The target is a toxin from Nitrosomonadaceae.

Target sequence (residues cited without a prefix): MPAIYKRPLAQEDLIEIWEYIAADSIDRADAFIDIVDDKLRTLATQPGMGRTRDELMAELHSFPVGRYILFYELVTDGIALVRVLHSARDIPAQFAGE

Starting antibody Fv (heavy chain H: and light chain L:, each numbered sequentially): VH: QVQLLESGAVLARPGTSVKISCKASGFRLRFAIMHWVKQRPGQGLEWIGGNFPGRDEVMYDPKFQGRVTITADTSTSTVFMELSSLRSEDTAVYYCARELLFLIDYWGQGTLVTVSS VL: DIQMTQSPSSLSASVGDRVTITCKASQDIDKYLSWYQQKPEKAPKSLIYYANKLDDGVPSRFSGSGSGTDYTLTISSLQPEDFATYYCLQIYNFPLTFGGGTKVEIK

Folding the sequences together gives this model.
């Protein structure tokens, strides 16, 4: 099984999203995390499924999960999740100067 | 708790406009995705459009493009839908609804618009 | 636009029966499919999201299944309060589109 890493900002993104959803439903917040993990497993075996996003950061890829976007990069033994951002946010600003 | 309260029923003449309000409570509208859904008497559900109030972004079904305007006022936690050039087939109940993660989980009570001459 | 074909348009069943309703999408919607129940003169109520996950407070006799283009709502043992019209909705792409609805009548 290819490796799946989560960079610190991605972990913070997931916690923030979980907390936001959990205010209404803990079960749905847990379901979101489970769905993200399932998509990451698929992406780890087929990393080309995502859209290339070199305009945001070199060798970055993106893949949607509902209204959220997973941003990941390829690493030697798998993939690394870089960010998880809501599609309504100013995406380029989240990568500018970072 | 999450509530969506719509404005009252409207009786309108053909060719005029109606503006329906949807007051949200129990969540921050700035971070929400909001939808409007039409249901004619005895008919199914039809999506009109939706918006992302925090980004001032709006999407419409092409069937309503040019006649519908969806707006929001995050300071009053209210979403609006205005439908112009009213026709008899616009007689329907109009729901506002919130989307959270793969689901439209809360619905307003519905606003009946009756278009008659 | 993604078309949702829901069947049957209506059915009659007895209390305790197993009821199955299907929705077919015109393209793969990757489980971005939800189910709603609507009783006369009421707003819709959410039942199922992401094809097979129960919304909070929904009785366990309701279940959802499917992937790709084909999705199913099942009521394992029909109850008198389940008399309603049921709708599927895809939220994969805009415009959002509902199925045509299934009216369930209790005998």
């Amino acid at each position: 099984m290819p490796a799946i890493y989560k960079r610190p900002l991605a972990q913070e993104d997931l916690i923030e999203i979980w907390e936001y959803i959990a205010a209404d439903s803990i079960d749905r917040a847990d379901a979101f995390i489970d769905i993200v993990d399932d998509k990451l497993r698929t992406l780890a075996t087929q990393p080309g499924m995502g859209r290339t996003r070199d305009e945001l950061m070199a060798e970055l890829h993106s893949f949607p999960v509902g209204r959220y976007i997973l941003f990941y990069e390829l690493v030697t033994d798998g993939i690394a999740l870089v960010r998880v951002l809501h599609s309504a946010r100013d995406i380029p600003a989240q990568f500018a100067g970072e | 708790q999450v509530q969506l309260l719509e404005s009252g029923a409207v009786l309108a003449r053909p060719g005029t406009s109606v503006k329906i309000s949807c007051k949200a409570s129990g969540f921050r509208l700035r971070f929400a995705i909001m939808h409007w859904v039409k249901q004619r008497p005895g008919q199914g559900l039809e999506w009109i459009g939706g918006n992302f109030p925090g980004r001032d972004e709006v999407m419409y079904d092409p069937k309503f493009q040019g006649r519908v305007t969806i707006t929001a006022d995050t300071s009053t936690s209210t979403v609006f839908m205005e439908l112009s050039s009213l026709r008899s087939e616009d007689t329907a109940v109009y729901y506002c609804a919130r989307e959270l993660l793969f689901l439209i989980d809360y619905w307003g009570q519905g606003t009946l618009v009756t278009v008659s001459s | 636009d993604i078309q949702m074909t829901q069947s049957p348009s209506s059915l009659s069943a007895s209390v305790g029966d197993r009821v199955t309703i299907t929705c077919k999408a015109s393209q793969d919607i990757d489980k971005y499919l939800s189910w709603y129940q609507q009783k006369p003169e009421k707003a819709p109520k959410s039942l199922i999201y992401y094809a097979n996950k129960l919304d909070d407070g929904v009785p366990s006799r309701f279940s959802g299944s499917g992937s790709g283009t084909d999705y199913t709502l099942t009521i394992s043992s029909l109850q008198p309060e389940d008399f309603a019209t049921y709708y599927c909705l895809q939220i994969y792409n805009f415009p959002l589109t509902f199925g045509g609805g299934t009216k369930v009548e209790i005998k």

All structures and outcomes here come from computed predictions of the interface, and no affinity has been measured.

## Mutant 1

H:F31N replaces a CDR-H1 phenylalanine that packs against Y20 and hydrogen-bonds to it through the backbone. Predicted affinity is lower, so the starting design remains the current lead. The asparagine still touches Y20, but the hydrogen bond is lost, as are contacts from other binder residues to R67, H86 and R89. An aromatic ring probably seats the loop against the tyrosine better than a small amide does.

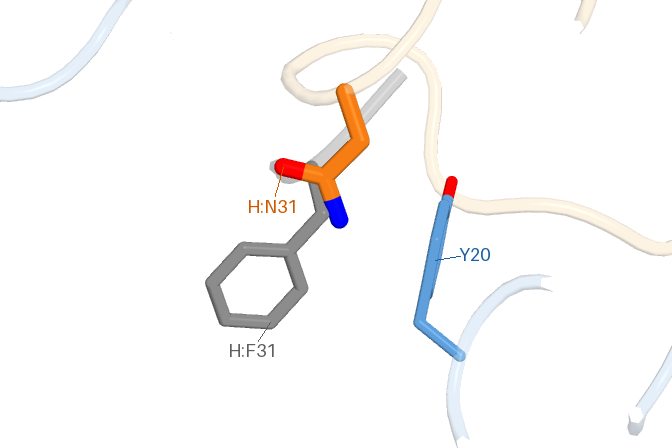
H:F31N beside Y20, with the old side chain in gray, the new one in orange and target residues in blue. The close-ups each come from a single predicted structure, whose polar contacts are dashed; only those that persist from model to model count as bonds in the text.

## Mutant 2

L:Y32E changes a CDR-L1 residue that lies on V65 and G66 and hydrogen-bonds to the G66 backbone, while L:K53Y changes a CDR-L2 residue resting on A31 and I35. The modelled interaction gets stronger, and this mutant becomes the current lead. L:E32 keeps the hydrogen bond without the packing, and L:Y53 covers the same residues as the lysine. A ring may suit that nonpolar helix surface better, although neither substitution is tested alone.

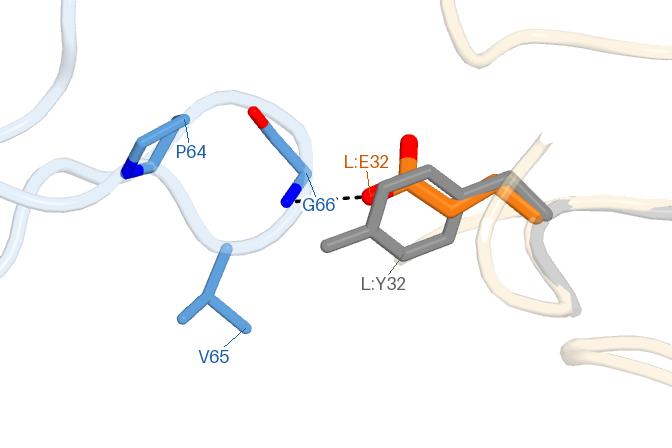
L:Y32E with P64, V65 and G66.

## Mutant 3

H:F52D and H:R55G alter CDR-H2 residues that together contact H86 and A88 to R89. In CDR-H3, H:L101K replaces a leucine packed against I21, R28 and F32, and H:L103F one against R28. Computed binding goes down sharply, and the mutant is discarded. No reliable complex is predicted. A lysine among hydrophobic residues and beside R28 is a plausible cause, but the other substitutions may contribute.

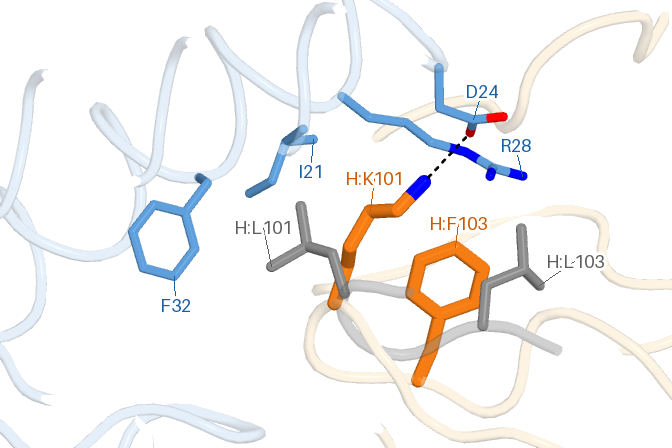
H:L101K and H:L103F with I21, D24, R28 and F32.

## Mutant 4

H:L101V shortens the leucine that contacts I21, R28 and F32. The predicted effect is positive, and the substitution is carried forward in the current lead. Valine retains I21, F32 and the backbone hydrogen bond to R28, giving up only side-chain packing on R28. No added contact explains the gain, but a compact hydrophobic group may fit this space more easily.

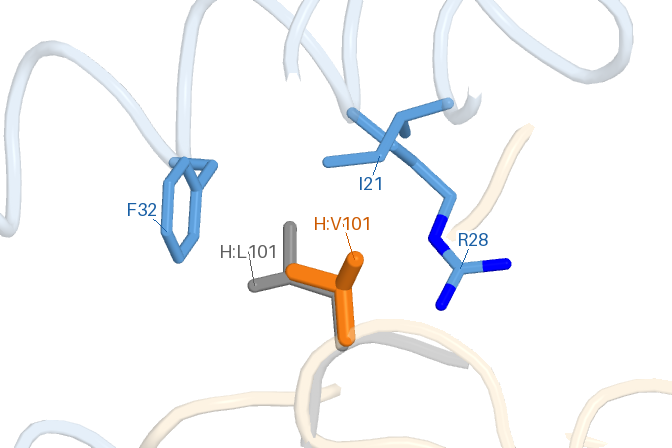
H:L101V with I21, R28 and F32.

## Mutant 5

This mutant combines H:I33L, H:R55G, H:D105E and L:I91P. H:I33 touches R67 and H86, H:R55 binds the A88 to D90 loop, H:D105 forms a salt bridge with R28, and L:I91 makes a backbone hydrogen bond to R67. Predicted affinity is about the same, so none is kept. The H86 contact, the H:R55 contacts and the salt bridge disappear, while proline preserves the bond to R67. The lost interactions appear dispensable, unless gains elsewhere offset them.

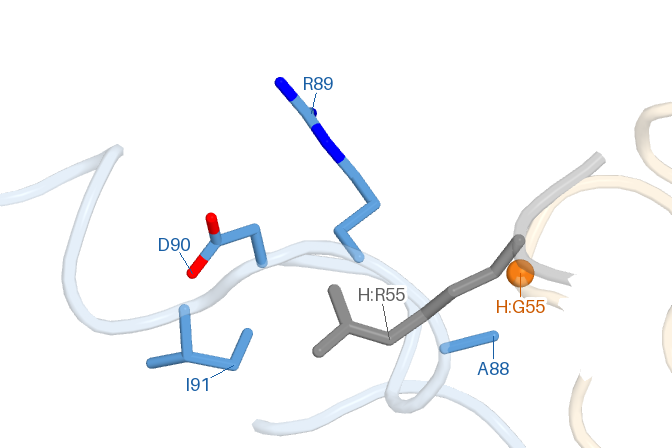
H:R55G with the target's A88, R89, D90 and I91.

## Mutant 6

H:R28P replaces a CDR-H1 arginine with no persistent target contact. Computed binding is essentially unchanged, and the current lead stands. The proline touches Y20, but this peripheral contact seems to add little.

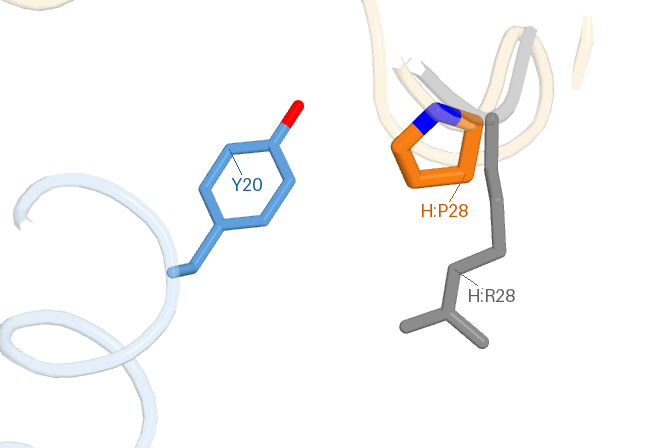
H:R28P beside Y20.

## Mutant 7

H:E99K reverses the charge of a salt-bridge partner of R67, and H:F102Y adds a hydroxyl to a ring lying on I35, V65 and G66. L:Y49F alters a framework residue against R28 and A31, and L:L96F one that only grazes R67. The modelled interaction gets much weaker, and the set is dropped. With no dependable pose, the cause is uncertain, though repulsion between H:K99 and R67 is a likely contributor.

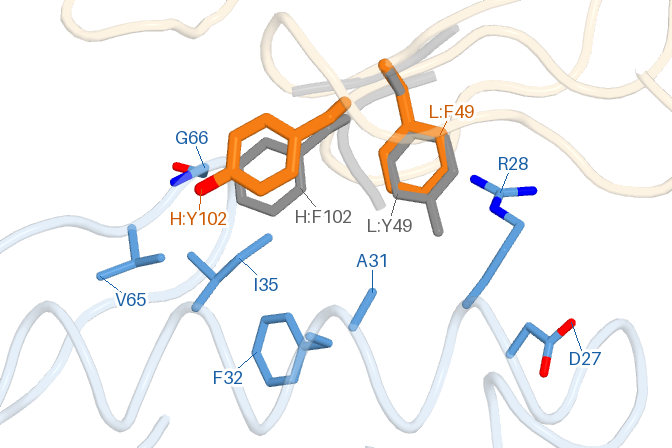
H:F102Y and L:Y49F, overlaid on the earlier design's pose, with R28, A31, F32, I35, V65 and G66.

## Mutant 8

H:R55S shortens the arginine on the A88 to D90 loop, and L:F94V removes a ring from R67. L:D55E lengthens a residue marginally touching R28, and L:D56W replaces one that hydrogen-bonds to S25 near the like-charged D27. The predicted effect is negative, leaving the current lead in place. L:E55 gains a salt bridge with R28, but the other new residues make little or no contact. Backbone hydrogen bonds from H:V101 to R28 and L:I91 to R67 also vanish, and together the losses probably outweigh the gain.

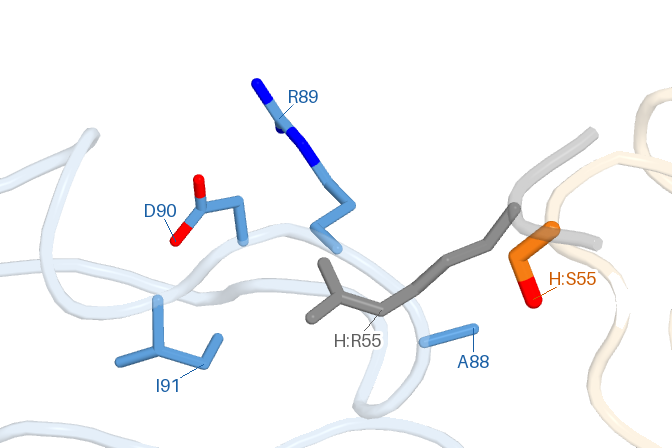
H:R55S with the target's A88, R89, D90 and I91.

## Mutant 9

H:L100I changes a CDR-H3 residue on Y20, I21 and D24, and H:F102L the ring on I35, V65 and G66. L:Y50K and L:Y53K replace tyrosines that cover I35 and, for L:Y53, A31. Predicted affinity is far lower, and the mutant is rejected. The antibody has no well-defined placement. Lysines probably cover this nonpolar patch poorly and may be repelled by nearby K39, but the heavy-chain changes cannot be excluded.

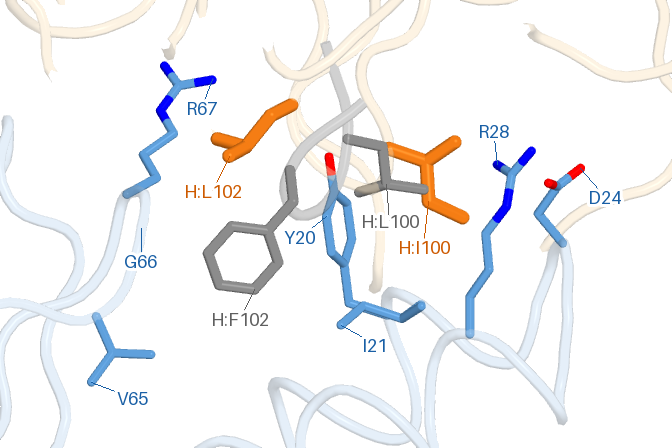
H:L100I and H:F102L with Y20, I21, D24, R28, V65, G66 and R67.

## Mutant 10

L:Y50V replaces the CDR-L2 tyrosine on I35. Computed binding goes down steeply, so the tyrosine stays. Valine still touches I35, and the only interaction lost is the distant backbone hydrogen bond from H:F31 to Y20. These contacts do not explain so large an effect, though the broad ring may help set the antibody's orientation.

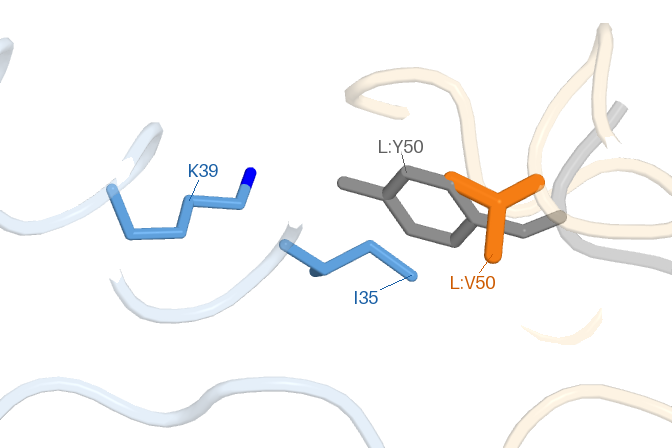
L:Y50V with I35 and K39.

## Mutant 11

H:L100R and H:V101W enlarge neighboring residues that pack on Y20, I21, D24 and F32 and hydrogen-bond to R28 through their backbones. The predicted effect is strongly negative, and neither is retained. H:R100 forms a salt bridge with D24 and a hydrogen bond to the Y20 backbone, while H:W101 leaves F32 for Y20, I21 and Y68. Neither keeps its bond to R28, and H:F31 stops packing on Y20. The pair probably displaces the loop, at a cost the new polar contacts cannot repay.

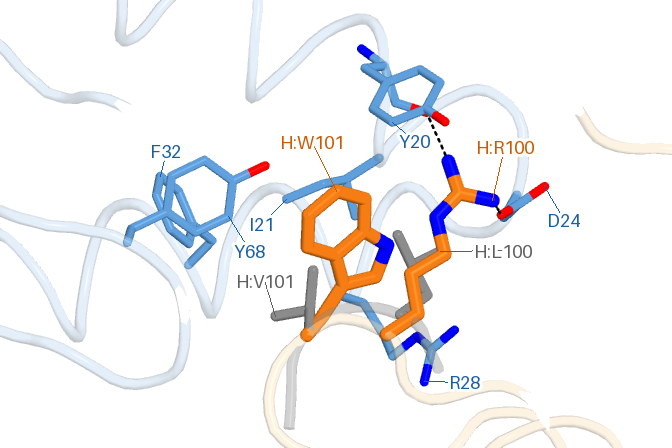
H:L100R and H:V101W with Y20, I21, D24, R28, F32 and Y68.

## Mutant 12

H:E99D shortens the glutamate paired with R67 while keeping its charge. The modelled interaction gets much weaker, and the current lead is unchanged. Aspartate touches R67 but forms no salt bridge, presumably for lack of reach. New light-chain salt bridges to D38 and K39 accompany lost heavy-chain contacts at Y20, D24 and D90, suggesting an unfavorable shift of the whole antibody.

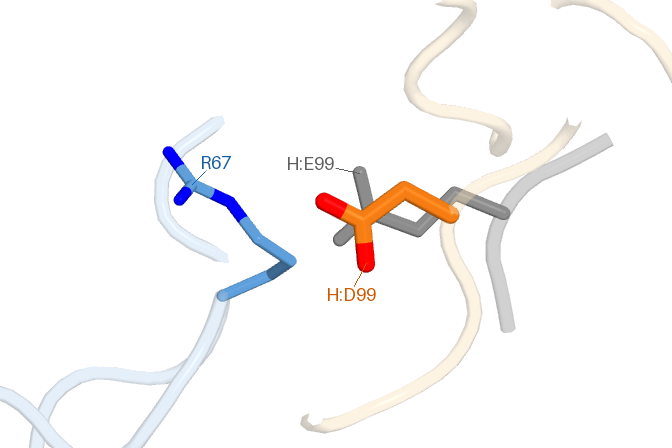
H:E99D beside R67.

## Mutant 13

H:L100F places a ring where leucine meets Y20, I21 and D24, while H:F102L removes one from I35, V65 and G66. Predicted affinity stays level, and the pair is not adopted. Both positions keep their partners. H:F31 loses Y20, while the light chain gains contacts at D38 and K39. Either hydrophobic residue seems acceptable at these sites, although opposing effects could cancel.

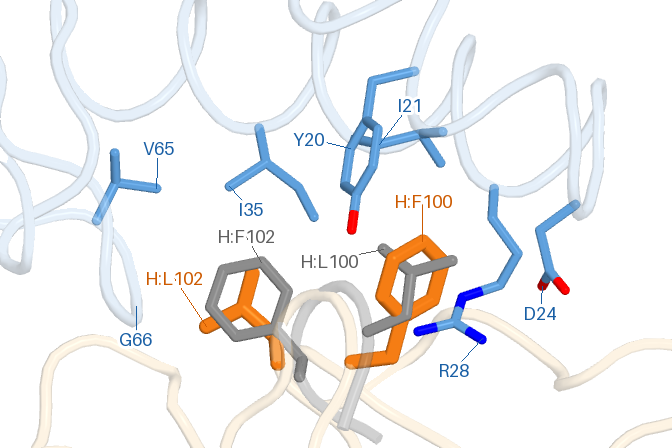
H:L100F and H:F102L with Y20, I21, D24, R28, I35, V65 and G66.

## Mutant 14

H:R55I and H:L100F change the residues on the A88 to D90 loop and the Y20 to D24 patch, respectively. H:L103G removes a side chain from R28, and H:I104V trims one with no regular target contact. The predicted effect is neutral, so the current lead is kept. H:I55 touches only A88, and glycine hardly reaches R28. However, H:F100 now packs on R28 and L:D55 forms a salt bridge with it, which may compensate.

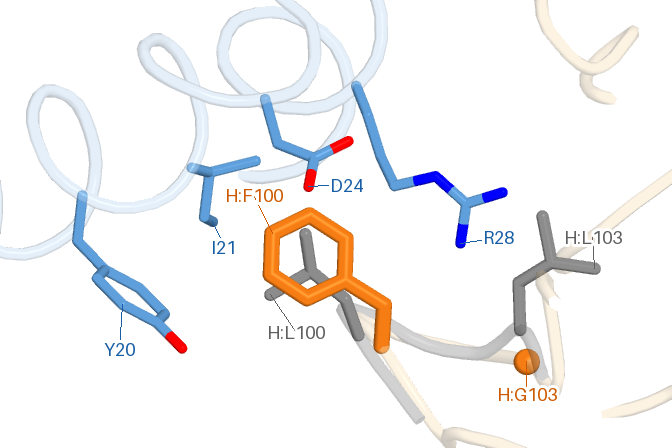
H:L100F and H:L103G with Y20, I21, D24 and R28.

## Mutant 15

L:Y49P, L:Y50K and L:Y53F change the tyrosines lying along R28, A31 and I35, and L:I91V changes the residue whose backbone binds R67. Computed binding goes far down, and all are discarded. The prediction yields no trustworthy complex. Losing the L:Y50 ring is already costly alone, and proline may also distort the framework leading into CDR-L2.

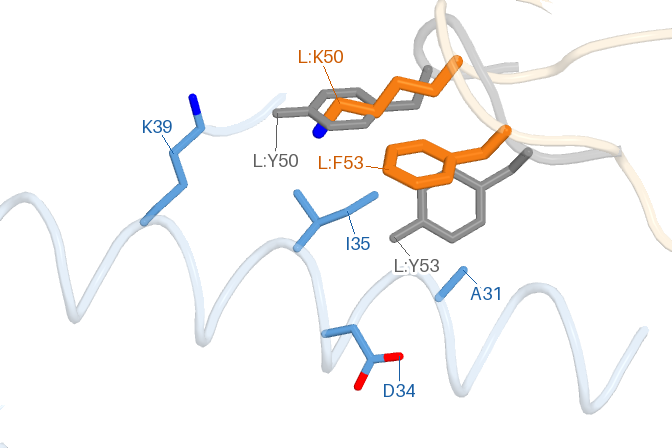
L:Y50K and L:Y53F, overlaid on the earlier design's pose, with A31, D34, I35 and K39.

## Mutant 16

L:Y49L replaces the framework tyrosine against R28 and A31. Predicted affinity is much lower, so the substitution is dropped. Leucine makes no lasting target contact, and H:L100 and H:V101 lose their backbone hydrogen bonds to R28, despite new light-chain contacts at K39. The tyrosine probably holds R28 in position for CDR-H3.

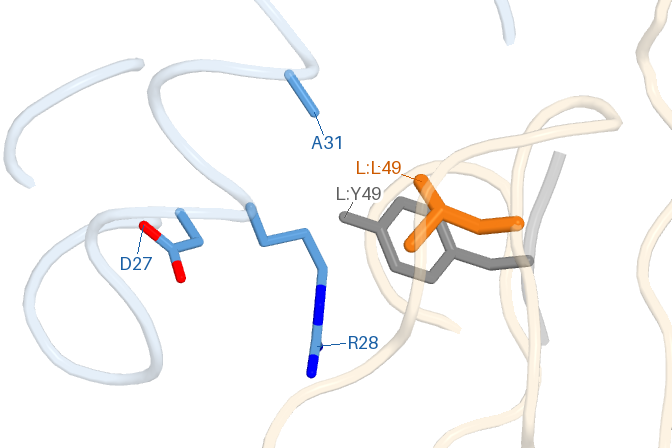
L:Y49L with D27, R28 and A31.

## Mutant 17

H:R55H and H:E57F alter CDR-H2 residues that respectively bind the A88 to D90 loop and brush A88. L:Y49N and L:Y50R replace the rings on R28, A31 and I35. The modelled interaction gets far weaker, and the current lead stands. No credible pose emerges. The light-chain changes are the likeliest cause, since replacing either tyrosine alone is damaging.

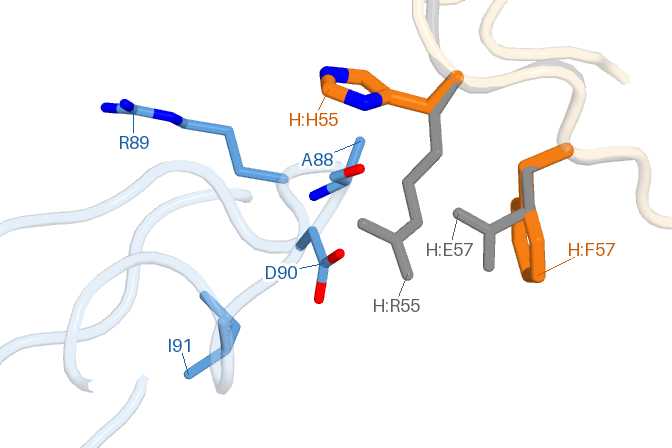
H:R55H and H:E57F, overlaid on the earlier design's pose, with the target's A88, R89, D90 and I91.

## Mutant 18

H:A32V enlarges a residue that skims Y20, and H:F52M replaces the ring on H86 and A88. They accompany H:R55I, at the A88 to D90 loop, and H:L100F, at Y20, I21 and D24. Computed binding goes up, making this the current lead. H:M52 and H:I55 rest on A88, H:F100 preserves the leucine's contacts, and H:V32 has no stable target contact. The backbone hydrogen bond to Y20 passes from H:F31 to H:R30, and H:F31 reaches H86. A reseated CDR-H1 may underlie the gain, but no single substitution can be credited.

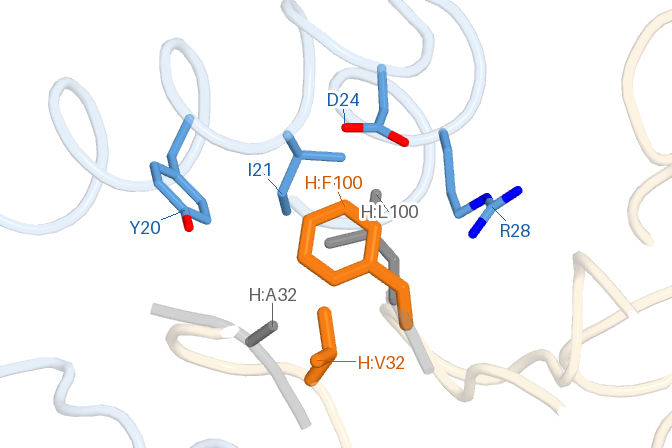
H:L100F and H:A32V with Y20, I21, D24 and R28.

## Final design

Mutant 18 is the best overall, carrying H:A32V, H:F52M, H:R55I, H:L100F, H:L101V, L:Y32E and L:K53Y. Its interface is confidently modelled, and its predicted affinity is far higher than that of the starting design.

Final sequence: VH: QVQLLESGAVLARPGTSVKISCKASGFRLRFVIMHWVKQRPGQGLEWIGGNMPGIDEVMYDPKFQGRVTITADTSTSTVFMELSSLRSEDTAVYYCAREFVFLIDYWGQGTLVTVSS VL: DIQMTQSPSSLSASVGDRVTITCKASQDIDKELSWYQQKPEKAPKSLIYYANYLDDGVPSRFSGSGSGTDYTLTISSLQPEDFATYYCLQIYNFPLTFGGGTKVEIK

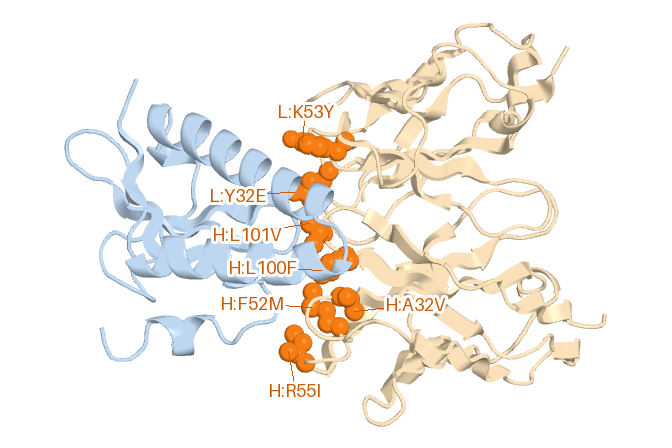
The final complex, with the target in pale blue, the binder in pale orange and side chains that differ from the start as orange spheres.

## What the predictions favor

The predictions favor a hydrophobic CDR-H3 tip against Y20, I21, F32, I35 and V65. This means leucine or phenylalanine at H:100, a compact valine at H:101, and phenylalanine or possibly leucine at H:102. Tyrosines at L:49 and L:50 cover R28, A31 and I35, and neither tolerates the aliphatic replacement tested. Phenylalanine is preferred to asparagine at H:31 beside Y20, while L:Y53 and L:E32 are supported as a pair.

The target's arginines are best met by acidic side chains and backbone hydrogen bonds. R67 calls for the reach of glutamate at H:99, and R28 pairs with H:D105 and L:D55 in the final model. The edge near A88 is more permissive and accepts nonpolar residues at H:52 and H:55.

The changes to avoid are removing the L:49 or L:50 ring, shortening H:E99 and, on evidence from combined substitutions, putting positive charge at H:99 to H:101 or tryptophan at H:101. New salt bridges do not rescue computed binding in mutants that lose the central packing or the backbone bonds to R28.